The target was a pentapeptide repeat-containing protein from Planktothrix sp.

Target sequence: MDAQELLERYAKGERDFEGVELCGVDLQNADLTGINLQEADLTKANLKRVKLISANLSNACLDSANLTETNFSQATLTQADLQNSSLIGTNFEEADLTGADLSNVTYSNVKSTGANFSEANLSALNLGGQKFFDVNFQGTNFVNTNLQEADLSHLDLTGADFTFANLEFANLSYACLKNANLKLTNLKKAN

Starting minibinder sequence: DFEVTEKNVDQIIALLLIAAQKANPDFDPEEILEYIEKNVDKVIEKYAKKYGASEEDAEELKERAMEKLYEGIAEYEAALNQ

Co-folded model of the target and the binder:
């Protein structure tokens, strides 16, 4: 399916595009609010400034996609593959990213308030100075992740894996670290 | 074209640490390093096949990843003795 067909069917009120093949499509600036793209193949898609508010992208493949300024607020991205994608100005507010793979992403100026990253893969990323508010990080993989000066205060970090992570100067005040893995973690001057 | 970058070096480090934890979550830092030294070639080979890295790039990945691991473990142990 190409972008024109998708947009025409969406404009006619169609919302169910489960499992659709959209590899490499250019959908930039489209409004796909509430679309069902569960299990869709969006590998290498250009989704720059696309609205996917409240969309269902469970188990979708977004590997190497351009997600610059993409609006996923309130979207479901459970078990989605976001590997190698660009997350620049991307909005995940209140999104469900449970078990999603965000390895090797470019992560810059991302909005994540109220997002659920439980069991997501955020390993080997640079999240230095990031401020997280009302985010669920239960069981999240932060192995070898830079979280220097990050604000993780008041968060549920139960079972999170911080092995070899850099938390120097991080704010962990009032966070729950029950069963968290802190092996080889740099906690110098963390709160 | 594959190119060795800080990102894929850091990915290798994460993969090695995850493998050590799967082998034994109770390993101390010395046991983690010992496990990694015995298994790094397997991890590098799998990664190189997946991303099309040359034999030379695979060796550079290994060298840079192990150097960074040794430095990080040494810094961690030095901090514990302060």
């Amino acid at each position: 399916m190409d972008a024109q067909e998708l947009l025409e069917r969406y404009a006619k009120g169609e919302r169910d595009f489960e499992g659709v093949e959209l590899c490499g499509v250019d959908l930039q600036n489209a409004d796909l609010t509430g679309i069902n793209l569960q299990e869709a193949d969006l590998t290498k898609a250009n989704l720059k400034r696309v609205k996917l508010i409240s969309a269902n992208l469970s188990n979708a493949c977004l590997d190497s996609a351009n997600l610059t300024e993409t609006n996923f607020s309130q979207a479901t991205l459970t078990q989605a593959d976001l590997q190698n994608s660009s997350l620049i100005g991307t909005n995940f507010e209140e999104a469900d990213l449970t078990g999603a793979d965000l390895s090797n992403v470019t992560y810059s100026n991302v909005k994540s308030t109220g997002a659920n990253f439980s069991e997501a893969n955020l390993s080997a990323l640079n999240l230095g100075g990031q401020k997280f508010f009302d985010v669920n990080f239960q069981g999240t993989n932060f192995v070898n992740t830079n979280l220097q000066e990050a604000d993780l205060s008041h968060l549920d970090l139960t079972g999170a894996d911080f092995t070899f992570a850099n938390l120097e100067f991080a704010n962990l005040s009032y966070a729950c670290l029950k069963n968290a893995n802190l092996k080889l973690t740099n906690l110098k001057k963390a709160n | 074209d594959f190119e060795v970058t800080e990102k894929n070096v850091d990915q290798i480090i994460a993969l090695l640490l995850i493998a050590a934890q799967k082998a034994n979550p109770d390993f101390d830092p010395e046991e983690i390093l010992e496990y990694i030294e015995k298994n790094v070639d397997k991890v590098i080979e799998k990664y190189a096949k997946k991303y099309g890295a040359s034999e030379e790039d695979a060796e550079e990945l290994k060298e840079r990843a192990m150097e960074k691991l040794y430095e990080g473990i040494a810094e961690y142990e030095a901090a514990l003795n302060q």

All structures and binding outcomes described here were computed, and none was measured.

The first mutant was A14M/Q21L, in the binder's helix 1. A14 had lightly touched target S123, A124, V143 and N144, while Q21 had hydrogen-bonded to target T163. Predicted affinity fell sharply, and no reliable bound structure emerged. Methionine may have crowded the interface, and leucine could not supply glutamine's hydrogen bond.

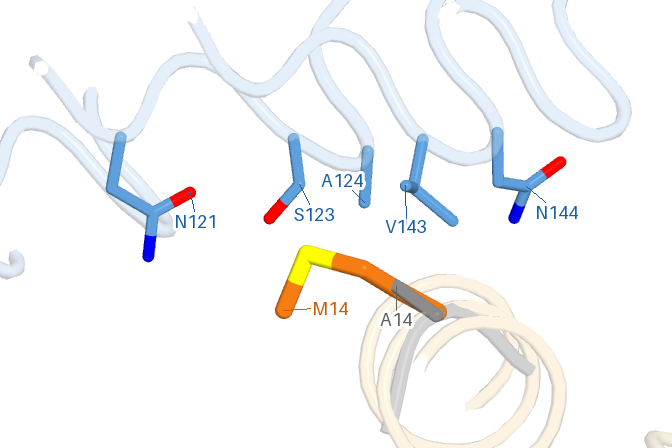
A14M is overlaid on the parent pose near target S123, A124, V143 and N144, with the old side chain gray, the new one orange and target residues blue. Each close-up shows one of several predicted models, with close polar atoms joined by dashes; only those that persist from model to model count as bonds in the text.

K68S/I73W altered helix 3, where K68 had grazed target F164 and I73 had rested on target L184. The pair was predicted to weaken binding. Both contacts persisted, but binder L17 lost its packing against target T163. The bulky tryptophan may have shifted the helices.

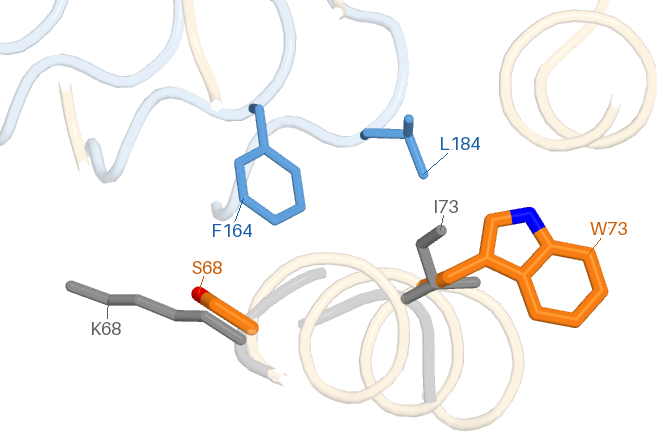
I73W and K68S are shown beside target F164 and L184.

Q11E/I13L/Q21E/I32V changed binder residues that had met target N104 (Q11), N144 and F164 (I13), T163 (Q21) and, faintly, K183 and L184 (I32). Predicted affinity fell. E21 hydrogen-bonded to target T163 and N181 but lay near the like-charged D161. Binder F27 gained packing on target K183, while binder L17 lost T163 and I73 lost L184. Repulsion or looser packing could have contributed.

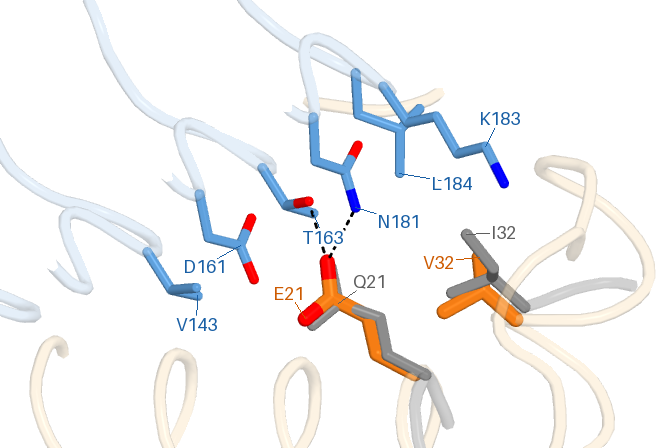
Q21E and I32V appear with target D161, T163, N181, K183 and L184.

In D26N/K50R, the binder's loop residue D26 had only brushed target K183, as K50 in helix 2 had brushed target Q83. Predicted affinity stayed about level, and the parent sequence was kept. R50 formed a salt bridge with target D63, while binder L17 lost target T163. An exposed ion pair may gain little over contact with water.

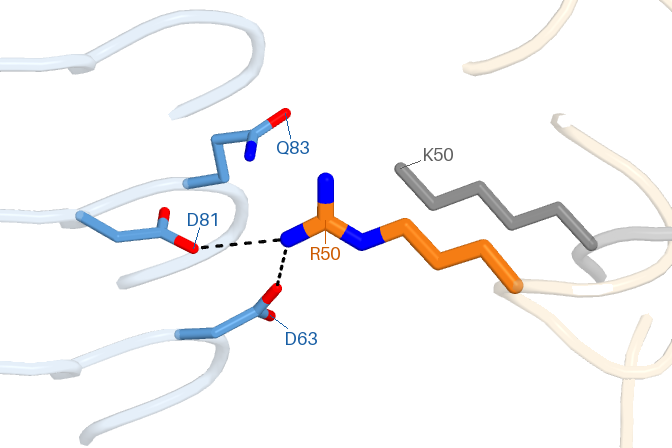
K50R is shown with target D63, D81 and Q83.

Next came D10E/A14I/P25L/G72E. The binder backbone at D10 and P25 had hydrogen-bonded to target N144 and K183, respectively, while A14 had sat near target V143 and G72 near F164. The combination was predicted to be severely damaging. The binder could not be placed with confidence, perhaps because larger side chains at 14 and 72 obstructed its approach.

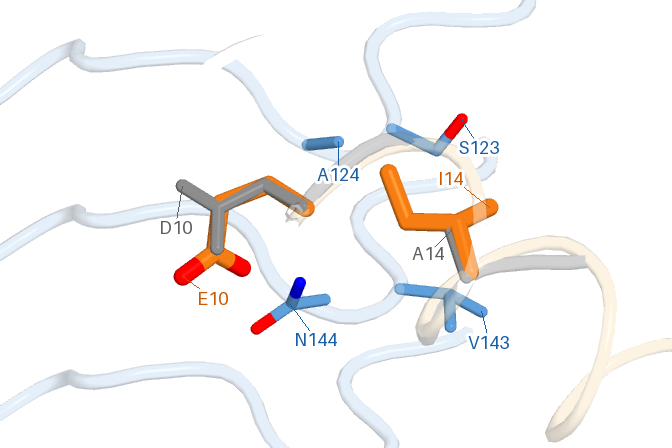
A14I and D10E are overlaid on the parent pose by target S123, A124, V143 and N144.

L17V/I18T/F27L/L69M replaced hydrophobic binder residues. L17 had lain against target V143, T163 and F164, I18 against V143 and L69 against F164, and the F27 backbone had bonded to target K183. Predicted affinity fell. Those contacts largely survived, but T18 only skimmed target N141 and V143, and binder I13 lost F164. Smaller or more polar side chains probably covered this patch less well.

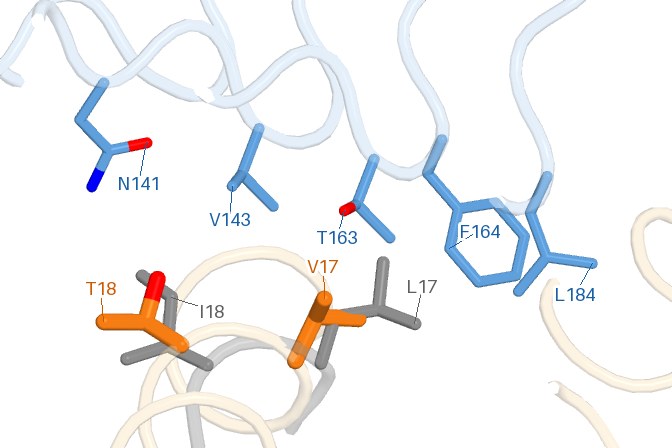
L17V and I18T appear with target N141, V143, T163 and F164.

K7H/Q11H changed two binder residues that had packed against target N104, with K7 also bonding to its backbone. The pair was predicted to be tolerated, without gain, and was not kept. H11 still met N104 and binder Y51 gained a hydrogen bond to target N84, but H7 lost the backbone bond and binder L17 lost target T163. Gains and losses may have cancelled.

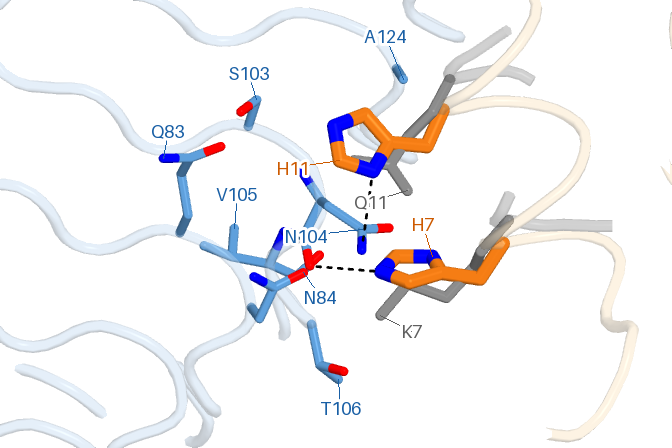
Q11H and K7H are shown near target N84, N104, V105 and T106.

K7R/Q11Y/A14S/L17A ran along helix 1, from the contacts of K7 and Q11 with target N104, past the lightly engaged A14, to L17 on target V143, T163 and F164. It was predicted to weaken binding greatly. No dependable complex was obtained. Alanine at 17 presumably removed much hydrophobic packing, although any of the other changes could have contributed.

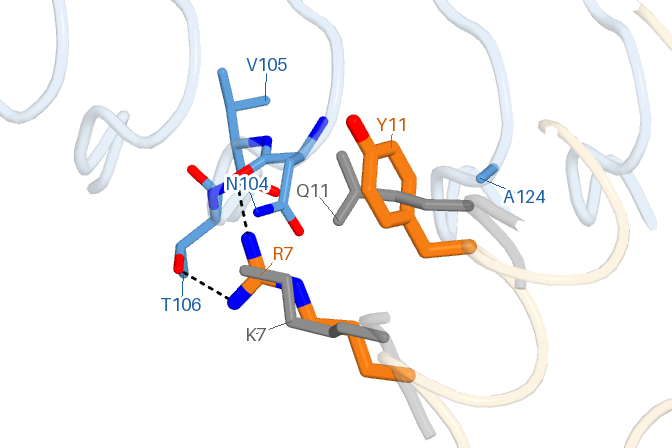
K7R and Q11Y appear with target N104, V105, T106 and A124.

A14Q/L17F replaced binder residues about a helical turn apart, both of which had bordered target V143. Predicted affinity fell steeply, leaving no trustworthy pose. Both replacements were larger and may have kept the helix from lying flat against the target.

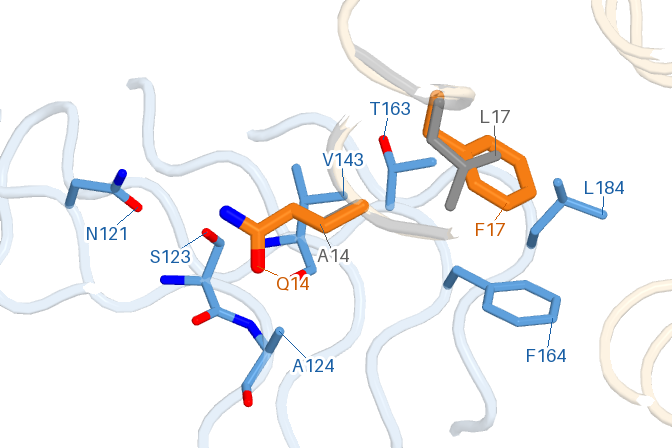
L17F and A14Q are overlaid on the parent pose near target S123, A124, V143, T163 and F164.

A14Q/Y76W paired the same change beside target V143 with one in helix 3, where Y76 had leaned on target L184. This was predicted to be highly damaging, and the binding mode was unresolved. Suspicion fell on binder position 14, altered in every mutant so far that lacked a reliable pose.

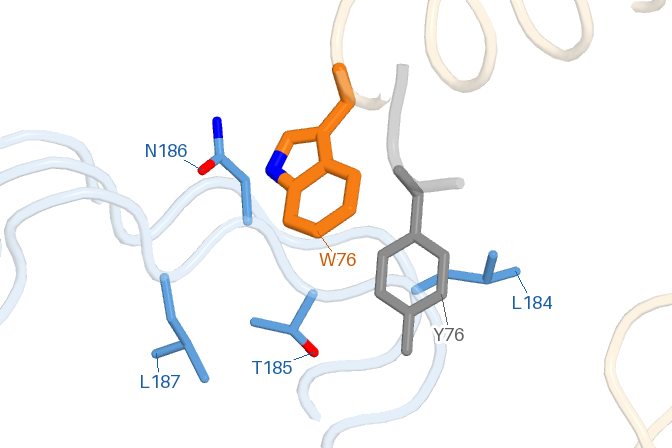
Y76W is overlaid on the parent pose beside target L184, T185, N186 and L187.

In Q11A/F27R, binder Q11 had packed against target N104 and the F27 backbone had bonded to target K183. The changes were predicted to weaken binding. R27 kept the backbone bond and binder K7 gained one to target T106, but A11 merely grazed target A124. Lost cover over N104, or a positive charge near K183, may have been responsible.

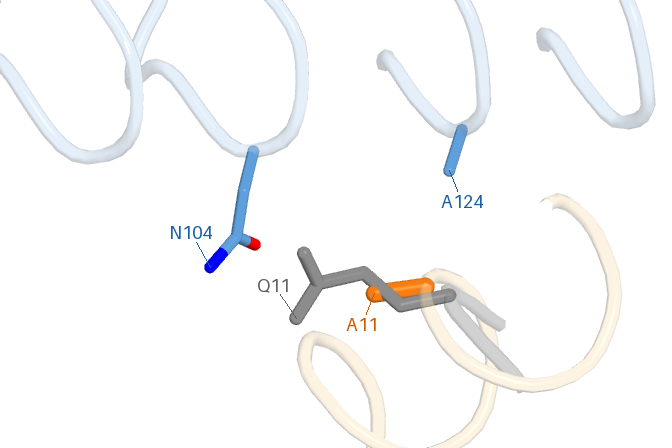
Q11A is shown with target N104 and A124.

Q11H/K50R recombined earlier changes, at binder positions that had packed against target N104 and brushed target Q83. Predicted affinity rose, and this became the parent sequence. H11 stayed on N104 and R50 formed a salt bridge with target D63. Binder Y51 and K7 gained hydrogen bonds to target N84 and T106, respectively, and binder I32 settled against target K183, though L17 lost T163. Both changes had appeared in neutral mutants, so the benefit may have required their combination, or the retention of K7 and D26.

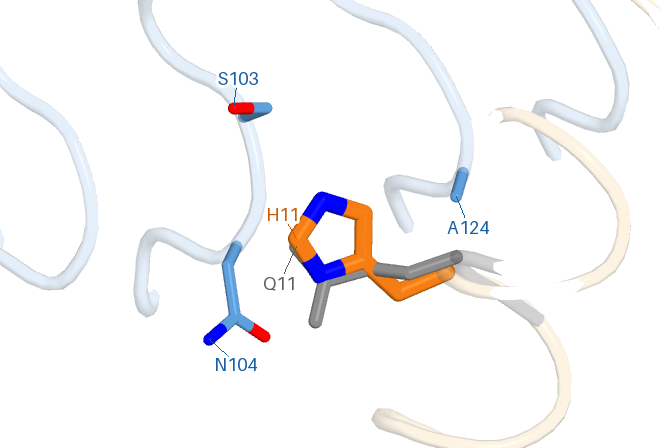
Q11H appears beside target S103, N104 and A124.

On that background, I73V/Y76W changed two helix 3 residues that had contacted target L184. The pair was predicted to strengthen binding and was carried forward. Both new residues still met L184, so the contacts alone did not explain the gain. A broader ring beside a smaller aliphatic residue may have fitted the leucine better. The result also pointed to A14Q as the likelier problem in A14Q/Y76W.

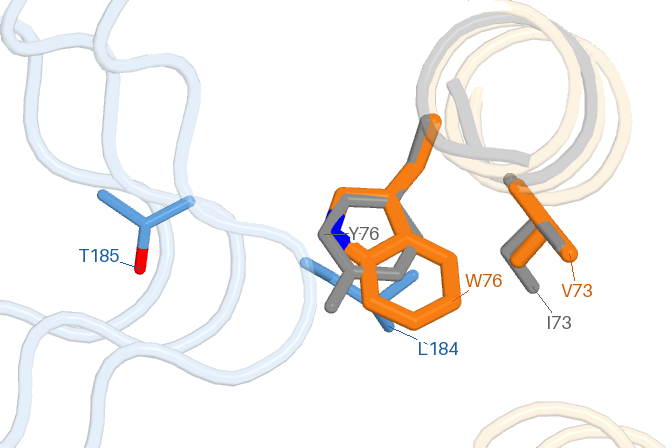
Y76W and I73V are shown with target L184 and T185.

In I18F/Y47N, binder I18 had rested on target V143 and Y47 had just reached target N104. Predicted affinity fell markedly. F18 spread across target S123, N141 and V143, while N47 made no persistent contact. The broader footprint may have come with strain, or losing the tyrosine may have unsettled the binder's own packing.

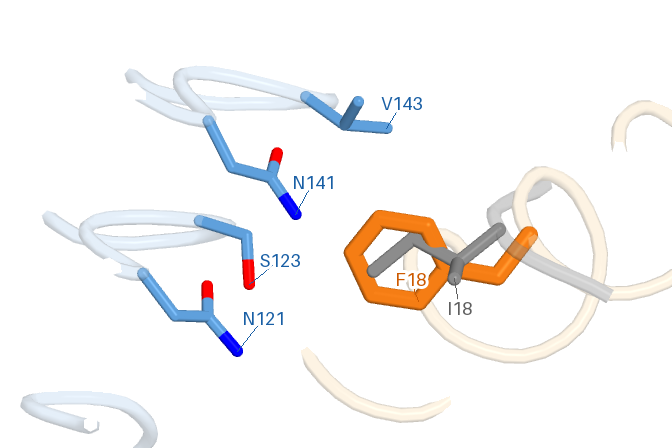
I18F appears with target N121, S123, N141 and V143.

D10T/A14G changed binder D10, whose backbone had bonded to target N144, and A14, which had lightly touched the same residue and its neighbours. The mutant was predicted to weaken binding drastically and gave no credible pose. Crowding at 14 could not explain this. Glycine may have left a gap, and both glycine and threonine tend to destabilize helices.

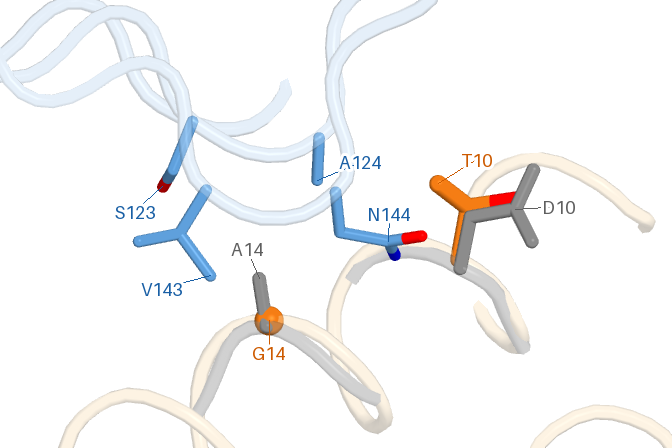
D10T and A14G are shown near target S123, A124, V143 and N144.

A14R/L17F revisited binder A14, near target A124 and V143, and L17, which in this parent sequence had lain on target V143 and F164. Predicted affinity fell far, and the complex could not be modelled reliably. A long, charged side chain in a confined site seemed a likely cause, possibly compounded by the phenylalanine.

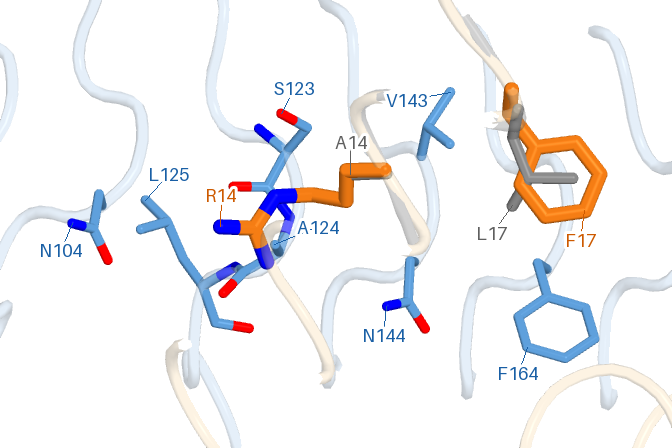
L17F and A14R are overlaid on the parent pose by target S123, A124, V143, N144 and F164.

In K7Q/A14V, binder K7 had hydrogen-bonded to target T106 and the N104 backbone, and A14 had skimmed target S123, A124, V143 and N144. The pair was predicted to be very damaging, with no convincing bound arrangement. Even valine may have been too wide, or too poor a helix former, for position 14.

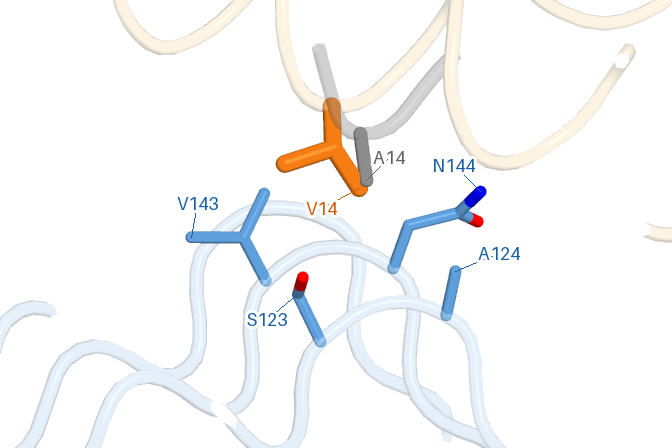
A14V appears with target S123, A124, V143 and N144.

K7Q/L17I/Q21E/I32M spanned helices 1 and 2. K7 had bonded to target N104 and T106, and Q21 to target D161 and T163, while L17 had covered target V143 and F164 and I32 had met target K183. The set was predicted to be advantageous and was adopted. Q7 hydrogen-bonded to target N104 and the V105 backbone, I17 restored packing on T163, and M32 lay against target L184. E21 kept the T163 bond despite the nearby negative charge of D161. Better packing may have outweighed that repulsion, though no change was isolated. The presence of Q7 here suggested that A14V had been the main liability in the preceding mutant.

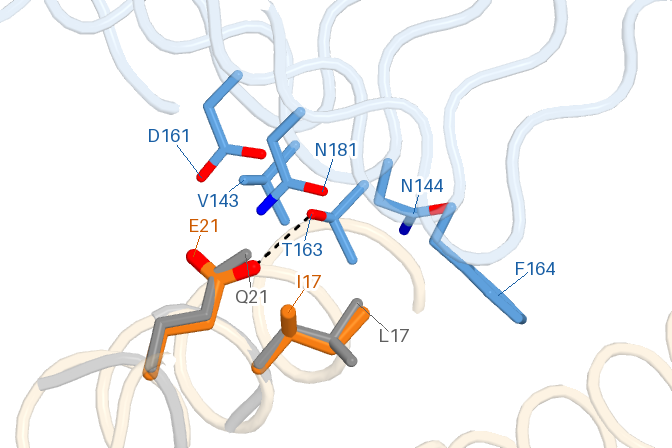
Q21E and L17I are shown with target V143, D161, T163 and F164.

The best design was therefore K7Q/Q11H/L17I/Q21E/I32M/K50R/I73V/Y76W, with a confidently modelled interface and predicted affinity far above that of the start.

Final sequence: DFEVTEQNVDHIIALLIIAAEKANPDFDPEEMLEYIEKNVDKVIEKYAKRYGASEEDAEELKERAMEKLYEGVAEWEAALNQ

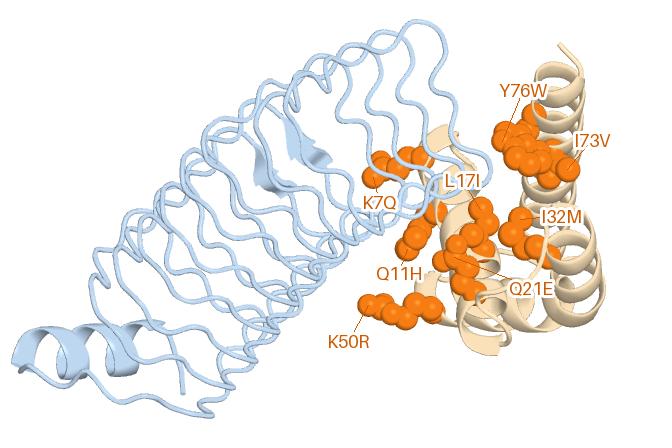
The final complex is shown with the target pale blue, the binder pale orange and side chains that differ from the start as orange spheres.

The predictions favored a binder that covered two hydrophobic areas. Aliphatic side chains at binder positions 13, 17, 18 and 69 lay over target V143 and F164, while binder P29, M32, V73 and the aromatic W76 surrounded target L184. Polar contacts completed the interface: binder Q7 and H11 at target N104, Y51 at N84, a positive R50 at D63, a hydrogen-bonding residue 21 at T163, and backbone bonds from binder positions 10 and 27 to target N144 and K183.

Most consistently, the predictions favored keeping alanine at binder position 14, despite its faint contacts. Every mutant that replaced it, with a larger or a smaller residue, lost a reliable pose, although each carried other changes too. With the same caveat, they argued against aromatic or shortened side chains at 17 and 18, alanine or glutamate at 11, and tryptophan at 73.